Student: The target is a phage portal protein from Burkholderia: MSAAACILYSDVPERLLVSAIRHRDGVTEADLIAFDECPFSGEITETEHGTQIAFPWPRNRTMRHAIGDWLTHHGINFAVVM

The starting nanobody, numbered sequentially, is: QVQLQESGGGLVQAGGSLRLSCAASGNSISDYDMGWYRQAPGKEREFVAAIISFGKTNYADSVKGRFTISRDNAKNTVYLQMNSLKPEDTAVYYCASNYDDYWGQGTQVTVSS

Predicted structure:
């Protein structure tokens, strides 16, 4: 069982997108994105509600704080999906 | 399941260098985002550095320019090269993956002034 911190692509400030690195995994074909100073990569998905990015939401509190604090610092609202 | 074993810590004078190793057994580390975290006495564990599965590296502001994270996929090992060490870098350093909530036992780094 894995949880994710999900955001709307449109909520990401442009300054973060300019320096982000996108990568399509050659095996799984997952569309991945890595932002500066962010501890985890996110997976980009297309949904009926638009483009979303899903980050890991680990059980480990320190890792949750690392990703949660990064999102909050940049003013990006997120929802945890179980 | 991935087991992670940290090593390479020790006592070093300010301005010195150390290289930490995180040997992984089980799954290949190239499939995961790997990171180093640290915990100083009386403080919460905090993020230090990450290497994303496709190679991008990220650092906390406090270590940027001084620390370098890297990996050797053939050895299934992640490294943290720590240069220009300061007393405030004194902590137990832990290696972890983004899909594994296990911490190793950590390796102690002590920087004397």

Tutor: Every structure and every effect on binding here is a computed prediction, not a measurement.

Student: Explain what Phe54→Ala, Asn58→Arg and Asn98→Leu do to binding. In CDR2, Phe54 rests against target His23, Leu32, Ala34 and Ser41, and Asn58 hydrogen-bonds to the target backbone at Phe35, Glu37 and Cys38. In CDR3, Asn98 meets target Phe40 and Pro56.

Tutor: They greatly impair predicted binding, so the starting design remains the baseline. No reliable bound arrangement emerges, which leaves the cause open.

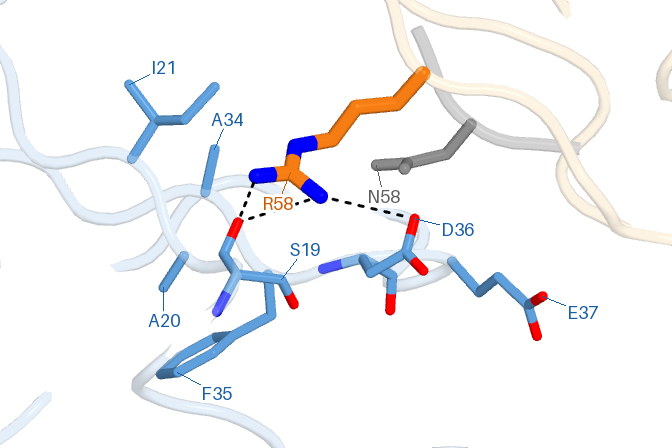
Asn58→Arg near target Phe35, Asp36 and Glu37, with the old side chain gray, the new one orange and target residues blue. Here and below, any dashes link polar atoms that lie close in one sampled model; some don't hold up in repeat predictions, and the text doesn't count them.

Student: Any benefit from Ser53→Ile with Asn98→Ser? Ser53 only grazes target Leu32, while Asn98 lies against Phe40 and Pro56.

Tutor: None; the pair is a predicted liability. Ile53 settles against Leu32 and binder Asp100 gains a salt bridge to target Arg59, but Ser98 lacks the Pro56 contact and binder Trp103 leaves target Thr62. Those losses may outweigh the gains.

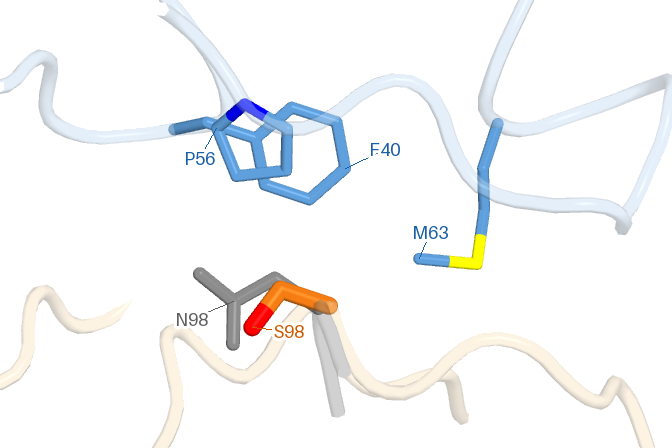
Asn98→Ser beside target Phe40 and Pro56.

Student: Would Ile52→Val, Phe54→Tyr and Tyr59→Phe mature affinity? Ile52 touches target Ala34, Phe40 and Ser41, Phe54 covers the His23 patch, and Tyr59 brushes Glu37.

Tutor: No, they erode predicted affinity. Val52 contacts Pro39 and Phe40, Tyr54 contacts Ile21 and His23, and Phe59 has no stable partner. Binder Asn58 also loses its bond to the Phe35 backbone, suggesting that CDR2 sits less snugly.

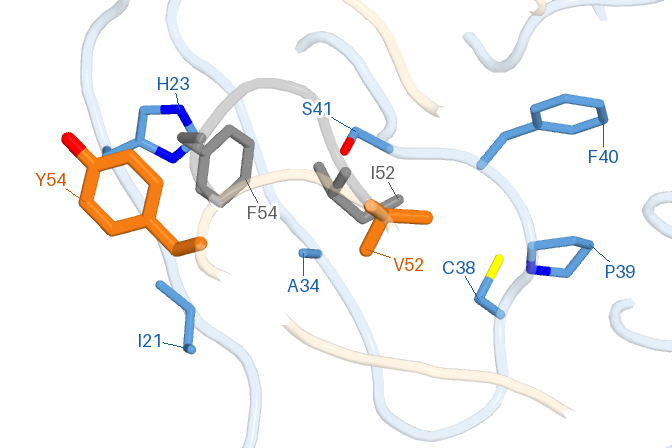
Phe54→Tyr and Ile52→Val near target His23, Ala34 and Phe40.

Student: Say whether Asn98→Ser, Asp100→Thr and Asp101→Ser raise binding. Asn98 meets target Phe40 and Pro56, Asp100 skims Met63, and Asp101 leans on Arg59.

Tutor: They do, by a large predicted margin, and this becomes the baseline. Ser98 holds both partners, while Thr100 and Ser101 make only faint contact. Elsewhere, binder Ser53 gains a backbone hydrogen bond to target Ser41, and framework Phe47 reaches target Ala66. Shedding negative charge may help CDR3 settle, but no substitution can be credited alone.

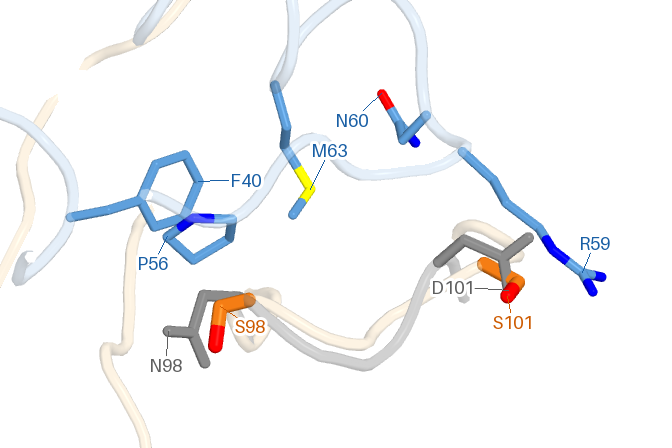
Asn98→Ser and Asp101→Ser near target Phe40, Pro56 and Arg59.

Student: Keep or cut Ser53→Ile, Phe54→Ser and Ser101→Asp? Ser53 now hydrogen-bonds to target Ser41, Phe54 spreads over Ile21 to His23 and Leu32 to Ala34, and Ser101 grazes Arg59 and Asn60.

Tutor: Cut; predicted binding worsens sharply. Ile53 loses the hydrogen bonding, Ser54 retains only His23, and Asp101 stays loosely engaged. CDR2 seems to give up its hold without compensation.

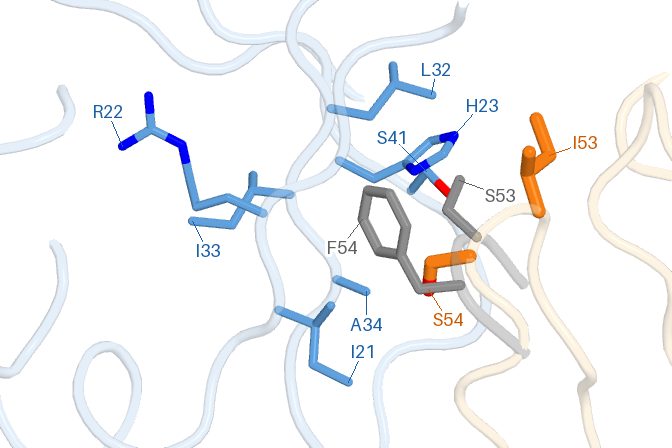
Phe54→Ser and Ser53→Ile near target His23, Leu32 and Ser41.

Student: Is the candidate with Ser98→Glu and Ser101→Asp a stronger binder? Ser98 sits against target Phe40 and Pro56, and Ser101 is just within reach of Arg59 and Asn60.

Tutor: Yes, it is predicted to be stronger and becomes the baseline. Glu98 keeps both contacts. The restored Asp101 now forms a salt bridge with Arg59 and a backbone hydrogen bond with Asn60. Pairing opposite charges plausibly helps, though the same aspartate made no such bridge in the previous candidate.

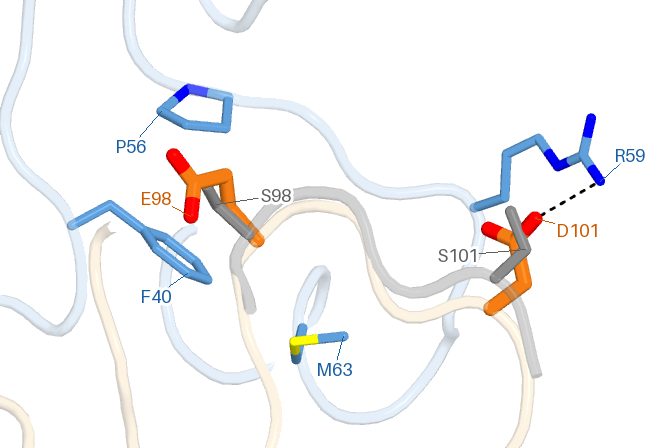
Ser98→Glu and Ser101→Asp near target Phe40, Pro56 and Arg59.

Student: What do Ile52→Leu and Thr100→Asn do to binding? Ile52 nestles against target Ala34, Phe40 and Ser41, and Thr100 brushes Asn60 and Met63.

Tutor: They impair it in the prediction. Both new residues keep the same partners, so their own contacts explain little. Nearby, binder Phe54 loses target Ile21 and Ile33, and binder Lys56 fits less closely against target Asp36, hinting at a shift in CDR2.

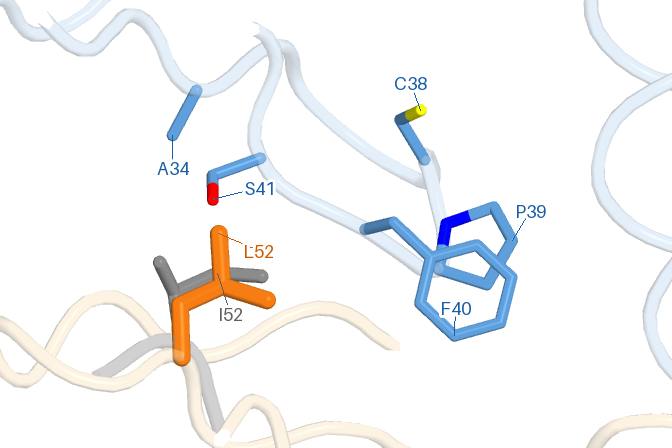
Ile52→Leu beside target Ala34, Phe40 and Ser41.

Student: Is there any benefit from Asn58→Arg, Tyr59→His and Ala96→Tyr? Asn58 bonds to the backbone of the target's Phe35 to Cys38 loop, Tyr59 skims Glu37, and Ala96 touches Met63.

Tutor: None; they are a severe predicted liability, with no trustworthy placement of the binder. That happened before with Arg58. Its length may prevent the backbone bonding, although the bulky Tyr96 could also interfere.

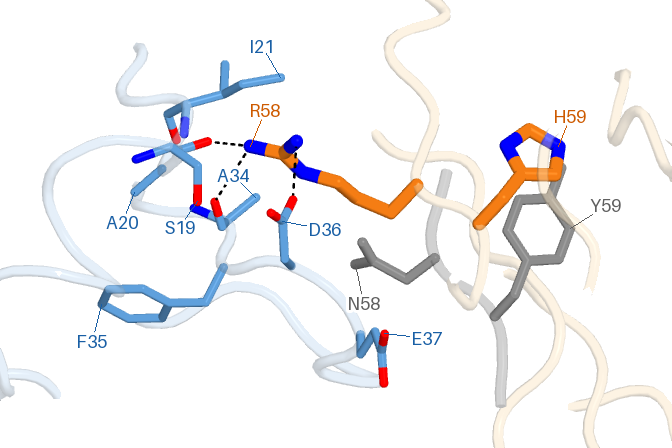
Asn58→Arg and Tyr59→His near target Phe35, Asp36 and Glu37.

Student: Would Ile52→Leu, Ser53→Ile and Phe54→Ser count as affinity-maturing? Ile52 contacts target Ala34, Phe40 and Ser41, Ser53 now has no steady partner, and Phe54 covers a broad patch including His23 and Leu32.

Tutor: Yes, predicted affinity matures, and this is the new baseline. Leu52 holds Ala34 and Phe40, Ile53 rests on Leu32, and Ser54 touches His23. Ile53 may take over some hydrophobic contact from the lost ring, and here it costs no hydrogen bond. Each substitution appeared earlier in a losing candidate, so the surrounding sequence seems to matter.

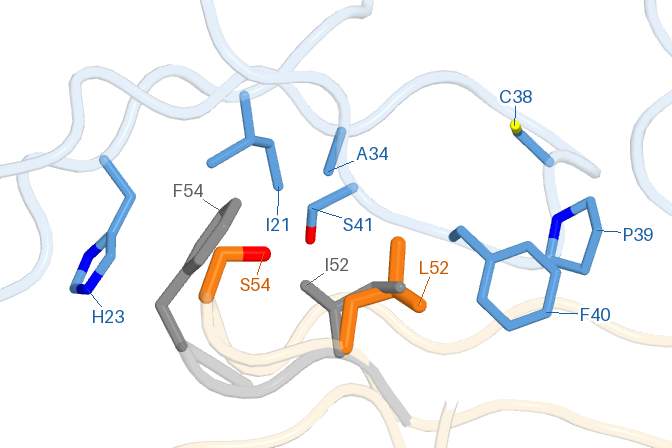
Phe54→Ser and Ile52→Leu near target His23, Ala34 and Phe40.

Student: Do Lys56→Arg, Ser97→Leu and Tyr99→Asn raise binding? Lys56 lies along target Ile21, Ala34 and Phe35 and forms a salt bridge with Asp36. Ser97 grazes Met63, and Tyr99 has no lasting contact.

Tutor: They don't; they lower predicted binding greatly. Arg56 keeps the bridge and adds hydrogen bonds to the target backbone at Ser19 and Ala34, while Leu97 remains peripheral. Asn99 reaches target Pro56, but binder Glu98 loses it and Trp103 leaves target Thr62. The trouble may therefore lie around CDR3.

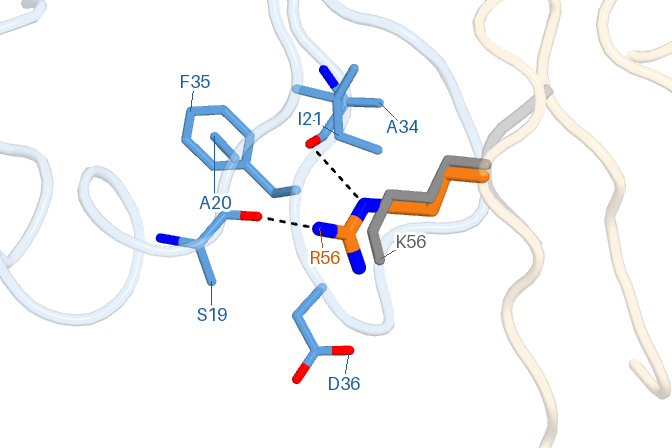
Lys56→Arg near target Ser19, Ala34 and Asp36.

Student: Give me a call on Ser54→Thr with Asn58→Leu. Ser54 touches target His23, and Asn58 bonds to the backbone at Phe35, Glu37 and Cys38.

Tutor: Cut; modelled binding is much worse. Thr54 adds contact with Ile21 and Ala34, and Leu58 lies against Glu37, Cys38 and Pro39. Leucine is close to asparagine in size, but its side chain cannot hydrogen-bond, which probably leaves that backbone unsatisfied.

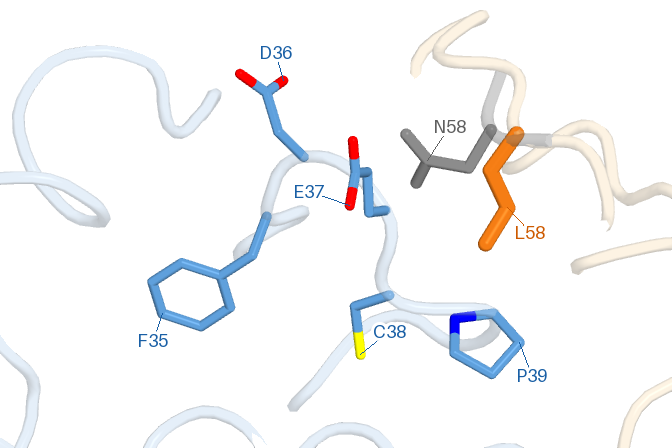
Asn58→Leu beside the target loop from Phe35 to Pro39.

Student: Do Asp31→Thr, Ser54→Thr and Lys56→Gly make a stronger binder? In CDR1, Asp31 sits near the like-charged target Asp25. Ser54 meets His23, and Lys56 pairs with Asp36.

Tutor: No, a far weaker one is predicted. Thr31 removes the like-charge pairing and Thr54 adds Ala34, but Gly56 merely brushes Ile21. Losing lysine's salt bridge and long nonpolar stem is the likeliest cost, though Thr54 was in the previous losing candidate too.

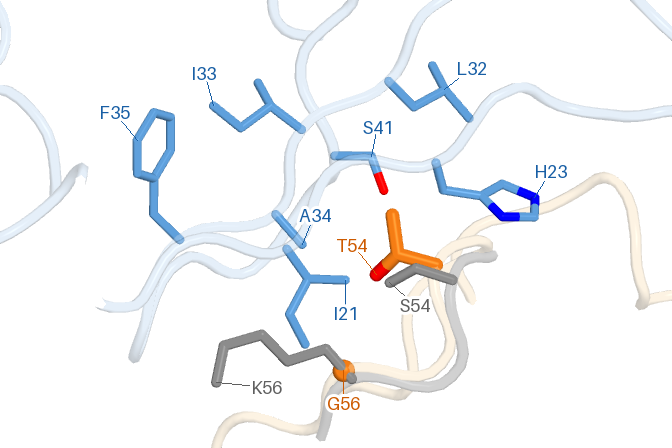
Ser54→Thr and Lys56→Gly near target Ile21, His23 and Ala34.

Student: Explain the effect of Asn58→Gln, Ala96→Leu and Thr100→Val. Asn58 grips the target's Phe35 to Cys38 loop, Ala96 now only skims Met63, and Thr100 grazes Asn60 and Met63.

Tutor: They impair predicted binding. Gln58 preserves the backbone bonds but loses contact with Asp36. Leu96 settles on Met63, Val100 has no steady partner, and binder Asp101 gains hydrogen bonds to target Arg59 and Asn60. The contacts don't readily explain the decline, though the longer amide may fit less well.

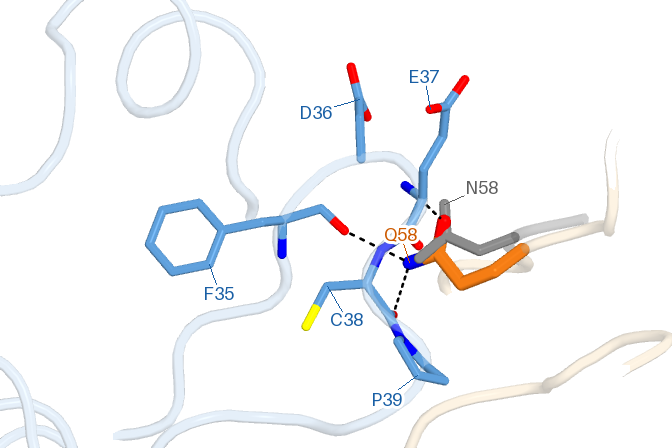
Asn58→Gln beside target Phe35, Asp36, Glu37 and Cys38.

Student: Any binding benefit from Asp31→Thr with Asn58→Phe? Asp31 is close to target Asp25, and Asn58 supplies its backbone hydrogen bonds.

Tutor: None; the pair is a major predicted liability. Thr31 finds target Val27, and Phe58 lies over Glu37, Cys38 and Pro39 without hydrogen bonding. Binder Ser54 and Arg45 also lose target His23 and Thr62, respectively. Nonpolar contact again seems a poor replacement for the amide.

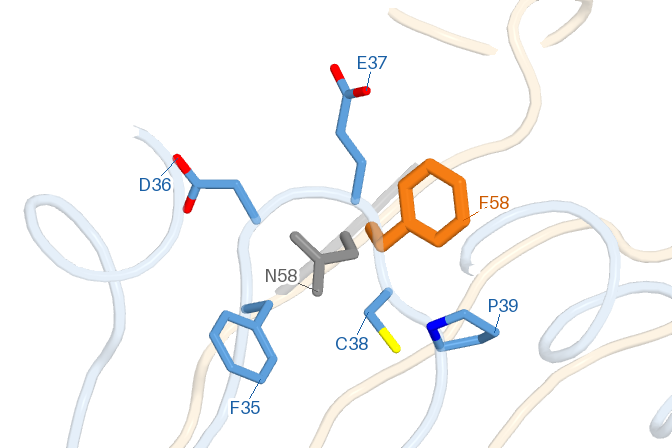
Asn58→Phe beside target Glu37, Cys38 and Pro39.

Student: Would Asp31→Lys, Asn58→Asp and Tyr99→His mature affinity? Asp31 faces target Asp25, Asn58 holds the loop backbone, and Tyr99 has no regular partner.

Tutor: No, predicted affinity erodes. Neither Lys31 nor His99 makes a lasting contact, and Asp58 only touches target Glu37. Aspartate has asparagine's shape, but it cannot donate hydrogen bonds to backbone carbonyls, and its charge probably suits this acidic loop poorly.

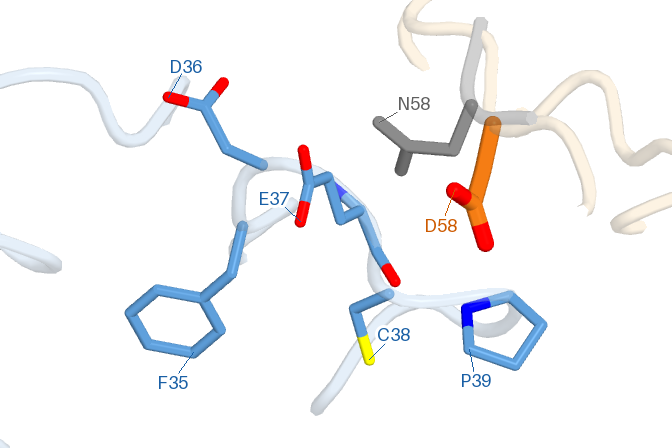
Asn58→Asp beside target Asp36, Glu37 and Cys38.

Student: Say whether Leu52→Tyr with Asn58→Val raises binding. Leu52 rests on target Ala34 and Phe40, and Asn58 bonds to the loop between them.

Tutor: It doesn't; predicted binding falls steeply, and no dependable complex emerges. Tyrosine might crowd the site, and valine lacks a hydrogen-bonding side chain, but there are no contacts to confirm either idea.

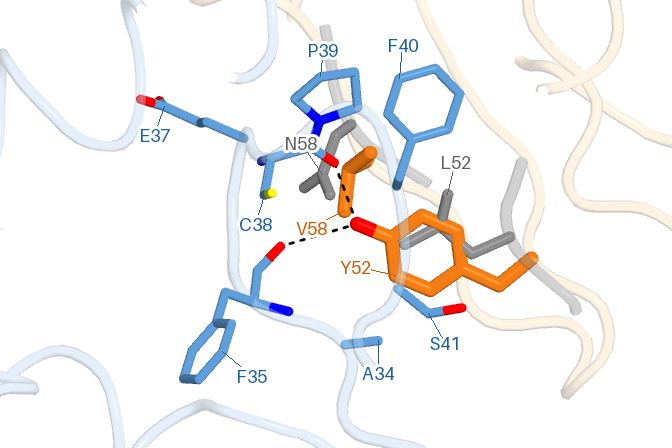
Leu52→Tyr and Asn58→Val near target Ala34, Glu37 and Phe40.

Student: Keep or cut Leu52→Phe, Asn58→Ser and Thr100→Gly? Leu52 touches target Ala34 and Phe40, Asn58 bonds to Phe35, Glu37 and Cys38, and Thr100 brushes Asn60 and Met63.

Tutor: Cut; predicted binding worsens greatly. Phe52 adds Pro39 and Ser41, while binder Asp33 loses its close fit against target Phe40 and Ser41, perhaps displaced by the ring. Ser58 bonds to Glu37 and Cys38 but seems too short to reach Phe35. Gly100 stays marginal.

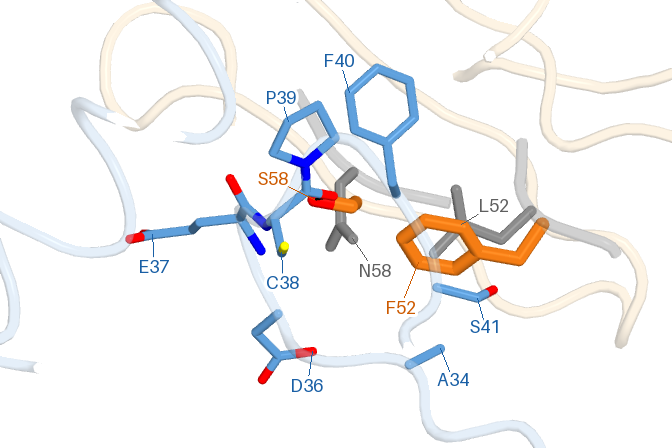
Leu52→Phe and Asn58→Ser near target Glu37, Cys38 and Phe40.

Student: Which design is best overall, and what does this target want?

Tutor: The best carries Ile52→Leu, Ser53→Ile, Phe54→Ser, Asn98→Glu and Asp100→Thr, with Asp101 restored. It is predicted to bind far better than the start, with a confidently modelled interface: QVQLQESGGGLVQAGGSLRLSCAASGNSISDYDMGWYRQAPGKEREFVAAILISGKTNYADSVKGRFTISRDNAKNTVYLQMNSLKPEDTAVYYCASEYTDYWGQGTQVTVSS

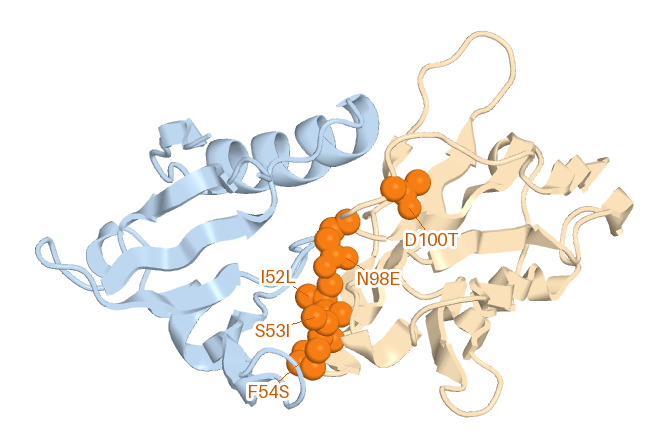
The final complex, with the target pale blue, the binder pale orange and side chains that differ from the start as orange spheres.

Tutor: The predictions favor a short amide, binder Asn58, against the backbone of the target's Phe35 to Cys38 loop. Every candidate replacing it lost, though always with other substitutions present. They also favor opposite charges, with binder Lys56 at target Asp36 and binder Asp101 at target Arg59.

Medium aliphatic side chains at binder positions 52 and 53 suit target Ala34, Phe40 and Leu32, and in that setting a small serine suffices at 54. In CDR3, the favored pairing is Glu98, against target Phe40 and Pro56, with the small, polar Thr100.

Some supporting contacts were never varied. Binder Asp33 hydrogen-bonds to target Ser41, Phe47 and Ala50 meet target Pro39, Lys64 pairs with target Glu37, and Tyr37, Arg45 and Trp103 gather around target Thr62.

The predictions argue against replacing Asn58, stripping the side chain from 56, or putting an aromatic ring at 52. Added contacts alone often bring no predicted gain, so judge each substitution together with its neighbors.